# Side-chain swaps in a nanobody against a Peptoniphilus ribosomal protein

The target, ribosomal protein L7Ae/L30e/S12e/Gadd45 from Peptoniphilus (possibly a single domain of it): MNTVVGTKQVKKALKEGTVKEVFIAENTDIGLKNKLVALCEKYEVKISYMDTKKELGENFGIGINAAIAAILI

The starting binder, a 125-residue nanobody: QVQLVESGGGVVQPGRSLRLSCAASGSVSKIFIMGWYRQAPGKQRELVASILIRLGITNYADSVKGRFTISRDNSKNTMYLQMNSLKPEDTAVYYCYAIVRDATSVDVQVEYIYWGQGTQVTVSS

This is the structural model for those sequences.
Amino acid sequence: MNTVVGTKQVKKALKEGTVKEVFIAENTDIGLKNKLVALCEKYEVKISYMDTKKELGENFGIGINAAIAAILI
Amino acid sequence: QVQLVESGGGVVQPGRSLRLSCAASGSVSKIFIMGWYRQAPGKQRELVASILIRLGITNYADSVKGRFTISRDNSKNTMYLQMNSLKPEDTAVYYCYAIVRDATSVDVQVEYIYWGQGTQVTVSS
């Protein structure tokens, strides 16, 4: 199972067509969150939400706040 | 910094079951993915099953879906592979693996993969 964390890495994976599911933190700044949601909808990928950037980072193994992550195909 | 020890391998007849265990020690709180690879003689190591630890999201090779189940116990330090309806083509050395991620920022990340010693599974008449 491959995963990526962070806007830069998720955006790259979306463009490559390798994303199975995207995870977005609900406490992300609203402007950034709307941009990330629109990006995921453009590529027609499944979105799941987590409450906080802290939880998202921990769930994907990086102990740093993260707004977005993805599981890859 | 992470040590993995597999157990539960053996010789069984087709159609029978085995349960593999993988005990983790060391910096176990840093593990975010665990799973199983297998390697048959003369073949490349292949993914069997994996689990994203905190979310419990699982992934399986197509050849084992519906027959194998990956799980963890309440301690979070031991992972299992329940192997049902075993077939001769499941014969292989099974390796537990774990992934630890280290990051200074979301843009600077390193992954470390740890392997167990392997346990032999033989499915034969």

The site spans the target's first residues (Met1 to Gly6, Lys8 and Gln9), strand residues Phe23, Met50 and Ile71, and a helix and loop running from Glu58 to Ala66. The binder's CDR1 meets Phe60 and Gly61, CDR2 covers the hydrophobic patch around Phe23 and Phe60, and CDR3 lies along the N-terminal strand and the loop.

All structures and binding effects here come from computation rather than experiment. Numbering is sequential along each chain, not by an antibody scheme. Each design applies swaps to the reference, the best binder so far.

## Design 1

With S50D, L55W and D107Y, the nanobody is a far poorer predicted binder. In the reference, Leu55 nestles among target Phe23, Met50, Asn59 and Phe60, while Ser50 and Asp107 only graze the target. Tryptophan may fit that patch badly, but the variant has no reliable pose to show it.

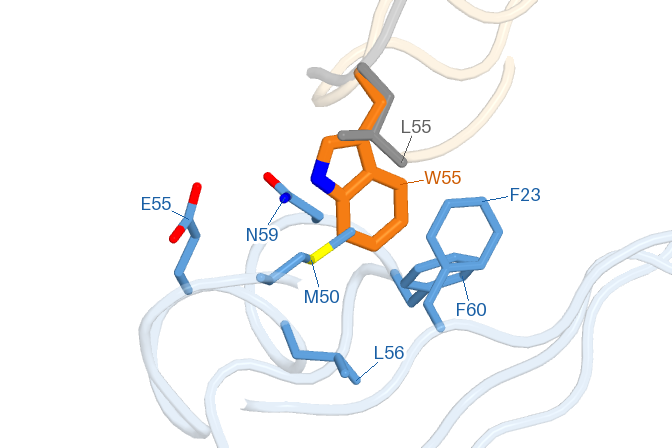
L55W laid onto the reference pose near target Phe23, Met50 and Phe60, with the old side chain gray, the new one orange and target residues blue. The close-ups each come from a single predicted structure, whose polar contacts are dashed; the text follows the consensus of the predictions, so the two can differ.

## Design 2

S50L, R54Q and R101S are predicted to impair binding severely. Binder Arg54 forms a salt bridge with target Glu58, and Arg101 hydrogen-bonds to target Thr3 and the Phe60 backbone. Glutamine lacks the charge and serine the reach, although the new pose is too uncertain to interpret.

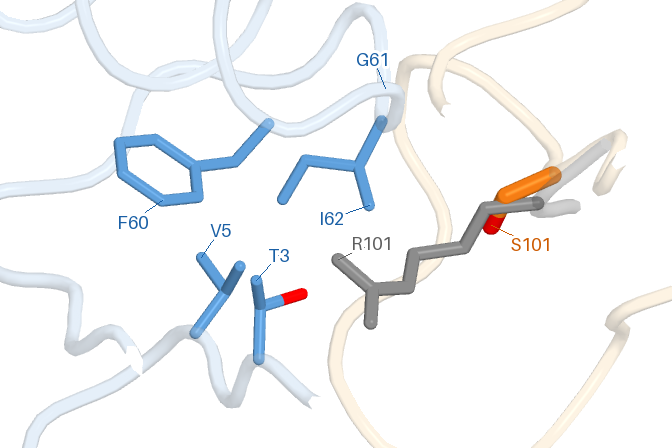
R101S laid onto the reference pose near target Thr3, Phe60 and Ile62.

## Design 3

K30R, V100K and I113T are expected to enhance affinity. Binder Arg30 brushes target Gly61 to Gly63, where lysine made no lasting contact. Positions 100 and 113 stay off the target, so the contacts explain little of the gain. This design becomes the reference.

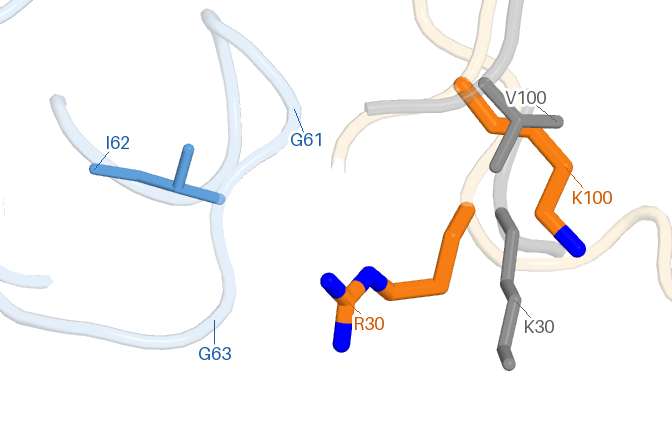
K30R and V100K, with target Gly61, Ile62 and Gly63.

## Design 4

The design carrying L55F, R101G and A103L is expected to be a much weaker binder. Glycine removes the side chain of binder Arg101, while larger residues replace Leu55 on the hydrophobic patch and Ala103 against target Ile62. No dependable pose emerges.

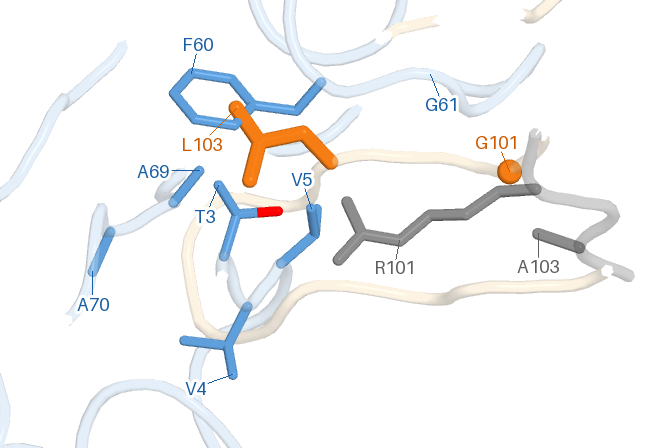
R101G and A103L laid onto the reference pose near target Thr3, Val5 and Phe60.

## Design 5

R30L with R101A is predicted to be highly damaging. Binder Ala101 touches target Gly61 but loses the hydrogen bonds to Thr3 and Phe60, and binder Gln109 releases the target Val5 backbone. Since Arg30 made only light contact, position 101 is the likelier cause.

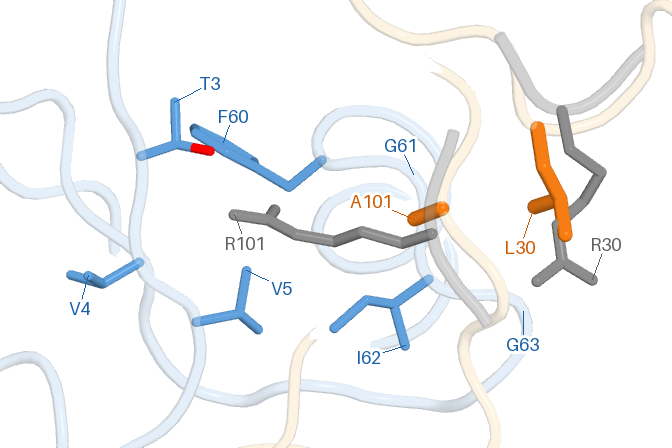
R101A and R30L, with target Thr3, Phe60 and Gly61 to Gly63.

## Design 6

F32L, L55V and Q109D are expected to reduce affinity sharply. The swaps shrink two hydrophobic binder residues that rest on target Phe60, and replace the amide that bonds to the target Val5 backbone with an acid. Without a reliable pose, these explanations remain tentative.

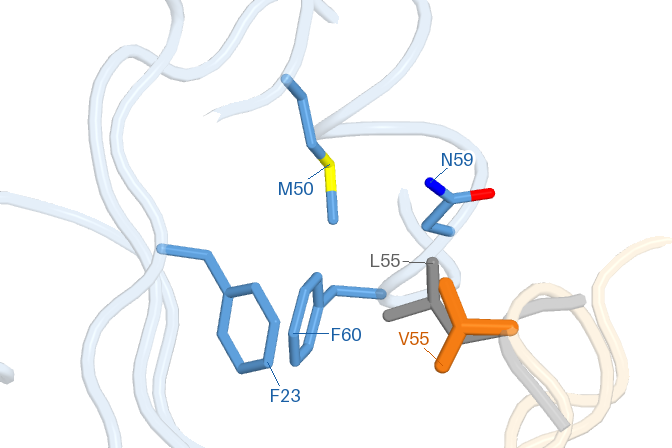
L55V laid onto the reference pose near target Phe23, Met50, Asn59 and Phe60.

## Design 7

I99K and T104R yield a better predicted binder. Binder Lys99 hydrogen-bonds to target Asn2, which isoleucine could not do, and binder Val106 gains contact with target Ile62. Arg104, like the threonine before it, only skims target Ile64. The added bond plausibly helps, though neither swap is tested alone. Both carry forward into the new reference.

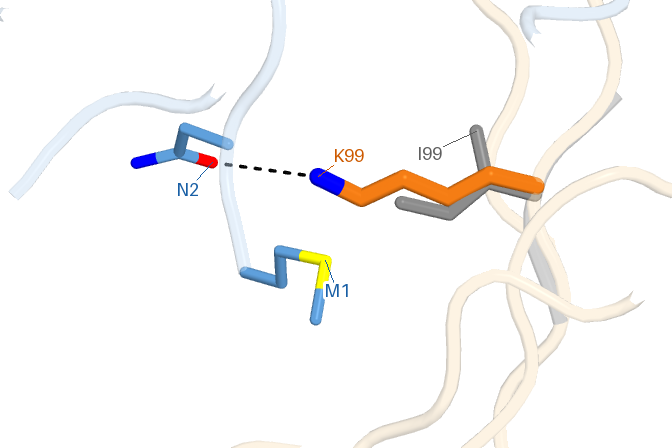
I99K beside target Met1 and Asn2.

## Design 8

F32L and R54Y are predicted to impair binding greatly. Binder Leu32 keeps target Phe60 but loses Gly61. Tyr54 still leans on target Asn59, without the hydrogen bond to it or the salt bridge to Glu58. Binder Ile33 and Ser50 also lose target Met1, and new contacts elsewhere apparently do not compensate.

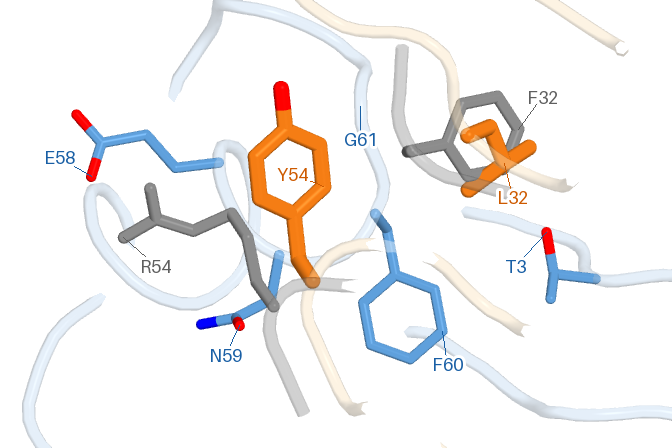
F32L and R54Y, with target Glu58, Asn59, Phe60 and Gly61.

## Design 9

Combining L52A, R54I and V106Y gives a far poorer predicted binder. Alanine probably cannot span target Met1, Phe60 and Ile71 as Leu52 does, isoleucine cannot form a salt bridge, and tyrosine may crowd target Gly6 and Ala66. The pose is too uncertain to confirm any of this.

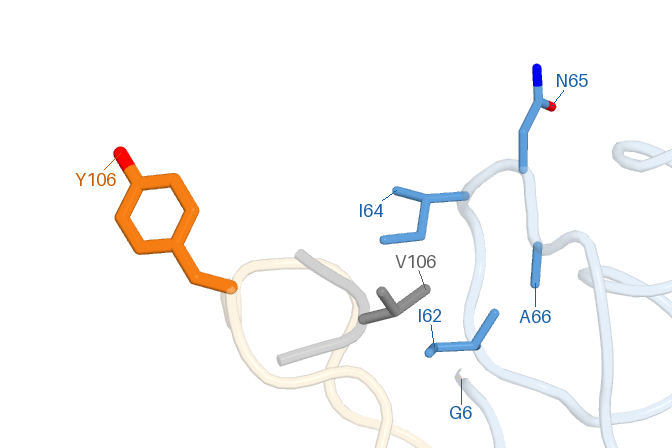
V106Y laid onto the reference pose near target Gly6, Ile62 and Ala66.

## Design 10

I51V, Y97L and R101V are expected to reduce affinity. Binder Val101 retains contact with target Ile62 but none of the arginine's hydrogen bonds, and binder Val106 loses its backbone bond to target Gln9. Positions 51 and 97 had little or no target contact, which points tentatively to position 101.

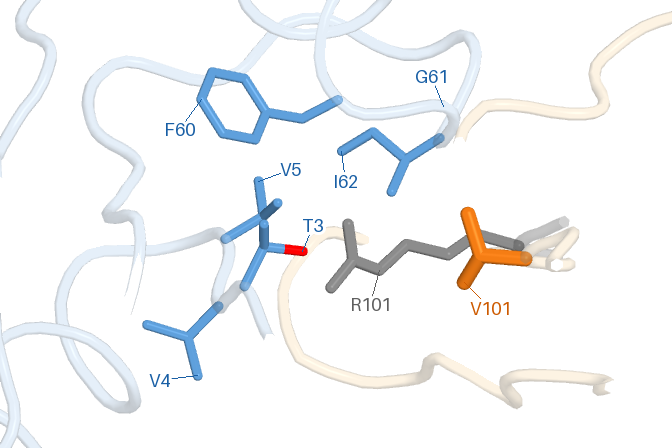
R101V with target Thr3, Phe60, Gly61 and Ile62.

## Design 11

The pair I57K and A103L is predicted to be very damaging. Binder Lys57 keeps target Phe23 and Ile71 and gains a salt bridge to Glu21, but sits close to the like-charged Lys46. Binder Leu103 meets target Ile64 instead of Ile62, and Val106 loses target Gly6, Gln9 and Ala66. Either repulsion or the disturbed CDR3 could outweigh the new bridge.

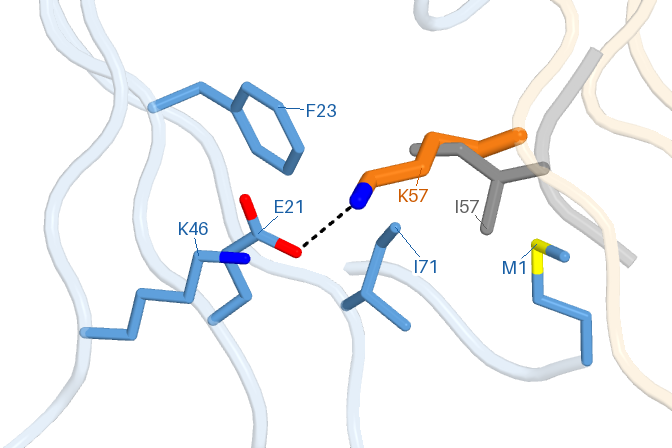
I57K among target Glu21, Phe23, Lys46 and Ile71.

## Design 12

With R101I, S105N and D107F, the nanobody is expected to be a much weaker binder. Its Ile101 preserves contact with target Gly61 and Ile62 but loses the hydrogen bonds, and Phe107 gives up the aspartate's salt bridge to target Lys8. Asn105 still only grazes target Ile64. Hydrophobic bulk seems a poor substitute for these polar links.

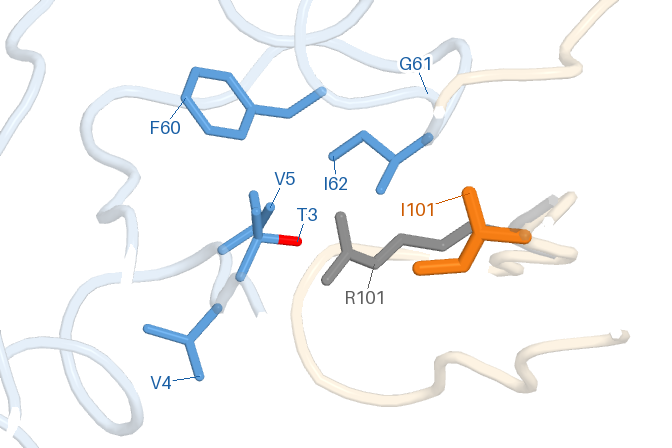
R101I with target Thr3, Phe60, Gly61 and Ile62.

## Design 13

A103N, V106H and Q109N are expected to reduce affinity substantially. Binder Asn109 maintains the bond to the target Val5 backbone, but Asn103 and His106 make no lasting target contact. Small nonpolar residues appear better suited to the surface around target Ile62.

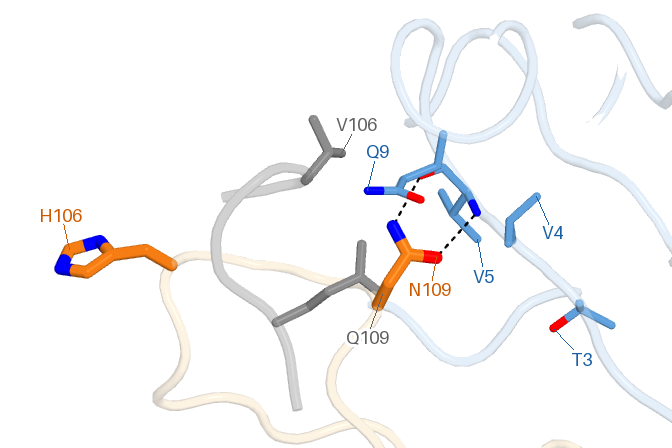
V106H and Q109N near target Val5 and Gln9, with the old binder laid onto the new pose.

## Design 14

F32H and T58W make a poorer predicted binder. Its His32 meets target Phe60 and Gly61 as phenylalanine did, and Trp58 remains marginal to target Met1, which binder Leu52 loses. The more polar ring may suit Phe60 less well, but the contacts do not settle the cause.

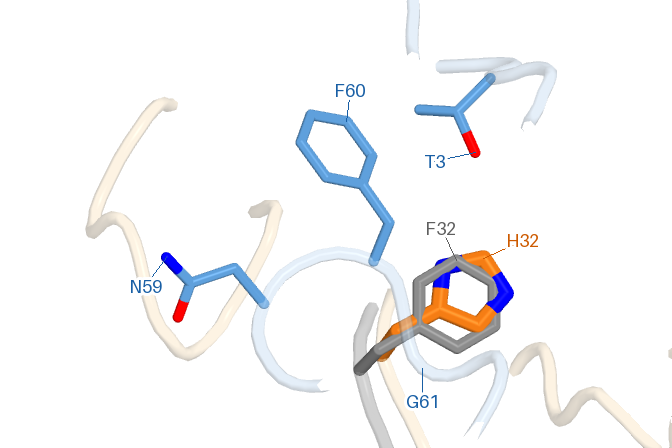
F32H beside target Asn59, Phe60 and Gly61.

## Design 15

I33Y with I51V is predicted to impair binding heavily. Binder Tyr33 gains a hydrogen bond to the target Met1 backbone, but Ser50 loses its own, and Leu52 leaves Met1. Position 51 stays off the target, so the bulky tyrosine may be displacing its neighbours.

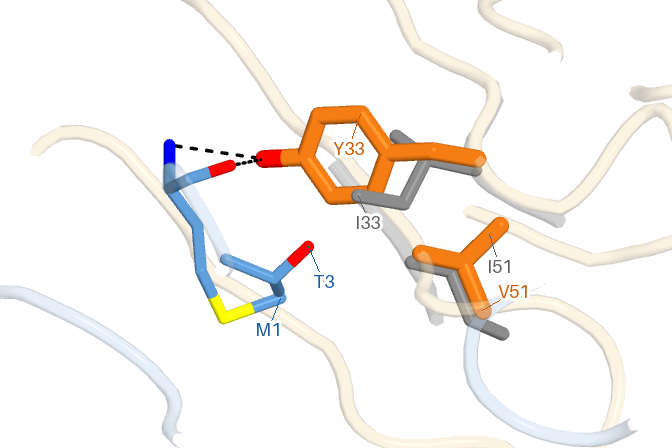
I33Y and I51V, with target Met1 and Thr3.

## Design 16

D102T, R104I and S105T produce what is expected to be a weaker binder. These positions have at most light contact, with target Ile64. Nearby, binder Val106 loses target Gly6, Gln9 and Ile62, while Ala103 and Asp107 gain contacts, suggesting that the swaps reshape CDR3.

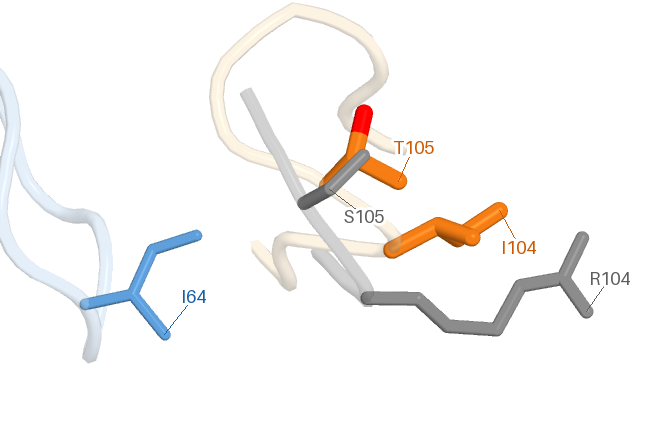
S105T and R104I near target Ile64.

## Design 17

R30W, S50R and V106R are predicted to be severely damaging. Binder Trp30 lies across target Glu58 and Gly61 to Gly63 but loses the bond that Arg30 now makes to the Ile62 backbone. Arg106 trades target Gly6 and Ile62 for Ile64 and Asn65. Arg50 loses the bond to target Met1, and binder Ile33, Leu52 and Lys99 lose contacts with Met1 or Asn2, possibly through crowding.

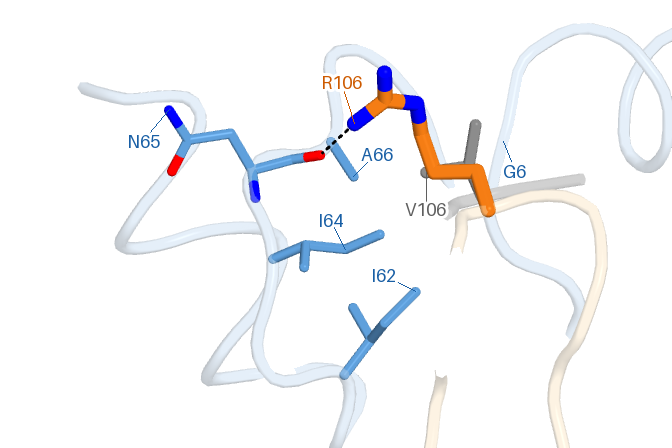
V106R among target Gly6, Ile62, Ile64, Asn65 and Ala66.

## What the predictions favor

Design 7, the best overall, carries K30R, I99K, V100K, T104R and I113T. It is a far better predicted binder than the start, with a confidently modelled interface.

Its sequence: QVQLVESGGGVVQPGRSLRLSCAASGSVSRIFIMGWYRQAPGKQRELVASILIRLGITNYADSVKGRFTISRDNSKNTMYLQMNSLKPEDTAVYYCYAKKRDARSVDVQVEYTYWGQGTQVTVSS

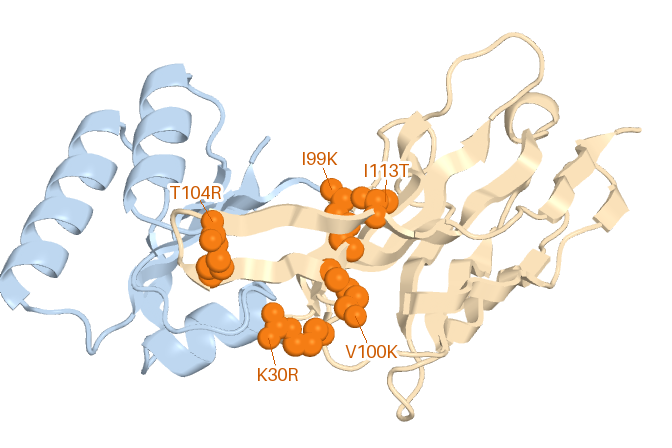
The final complex, with the target pale blue, the binder pale orange and side chains that differ from the start as orange spheres.

Because swaps always come in groups, preferences at single positions are inferences. The predictions favor a close-fitting hydrophobic core: binder Phe32 on target Phe60 and Gly61, with aliphatic Ile33, Leu52, Leu55 and Ile57 covering target Met1, Phe23, Met50, Phe60 and Ile71. Small nonpolar Ala103 and Val106 suit the surface around target Ile62, and compact Ser50 bonds to the Met1 backbone.

Around this core, they favor polar side chains with the right reach and charge. Every design that replaces binder Arg101, which bonds to target Thr3 and Phe60, or Arg54, which pairs with target Glu58, is a poorer predicted binder. Binder Asp107 complements target Lys8, and the Gln109 amide meets the Val5 backbone. Binder Arg30 and Lys99 add hydrogen bonds at the rim, to target Ile62 and Asn2.

The predictions argue against resizing core residues, crowding target Met1, placing a positive charge near target Lys46, and exchanging the binder's charged anchors for hydrophobic bulk.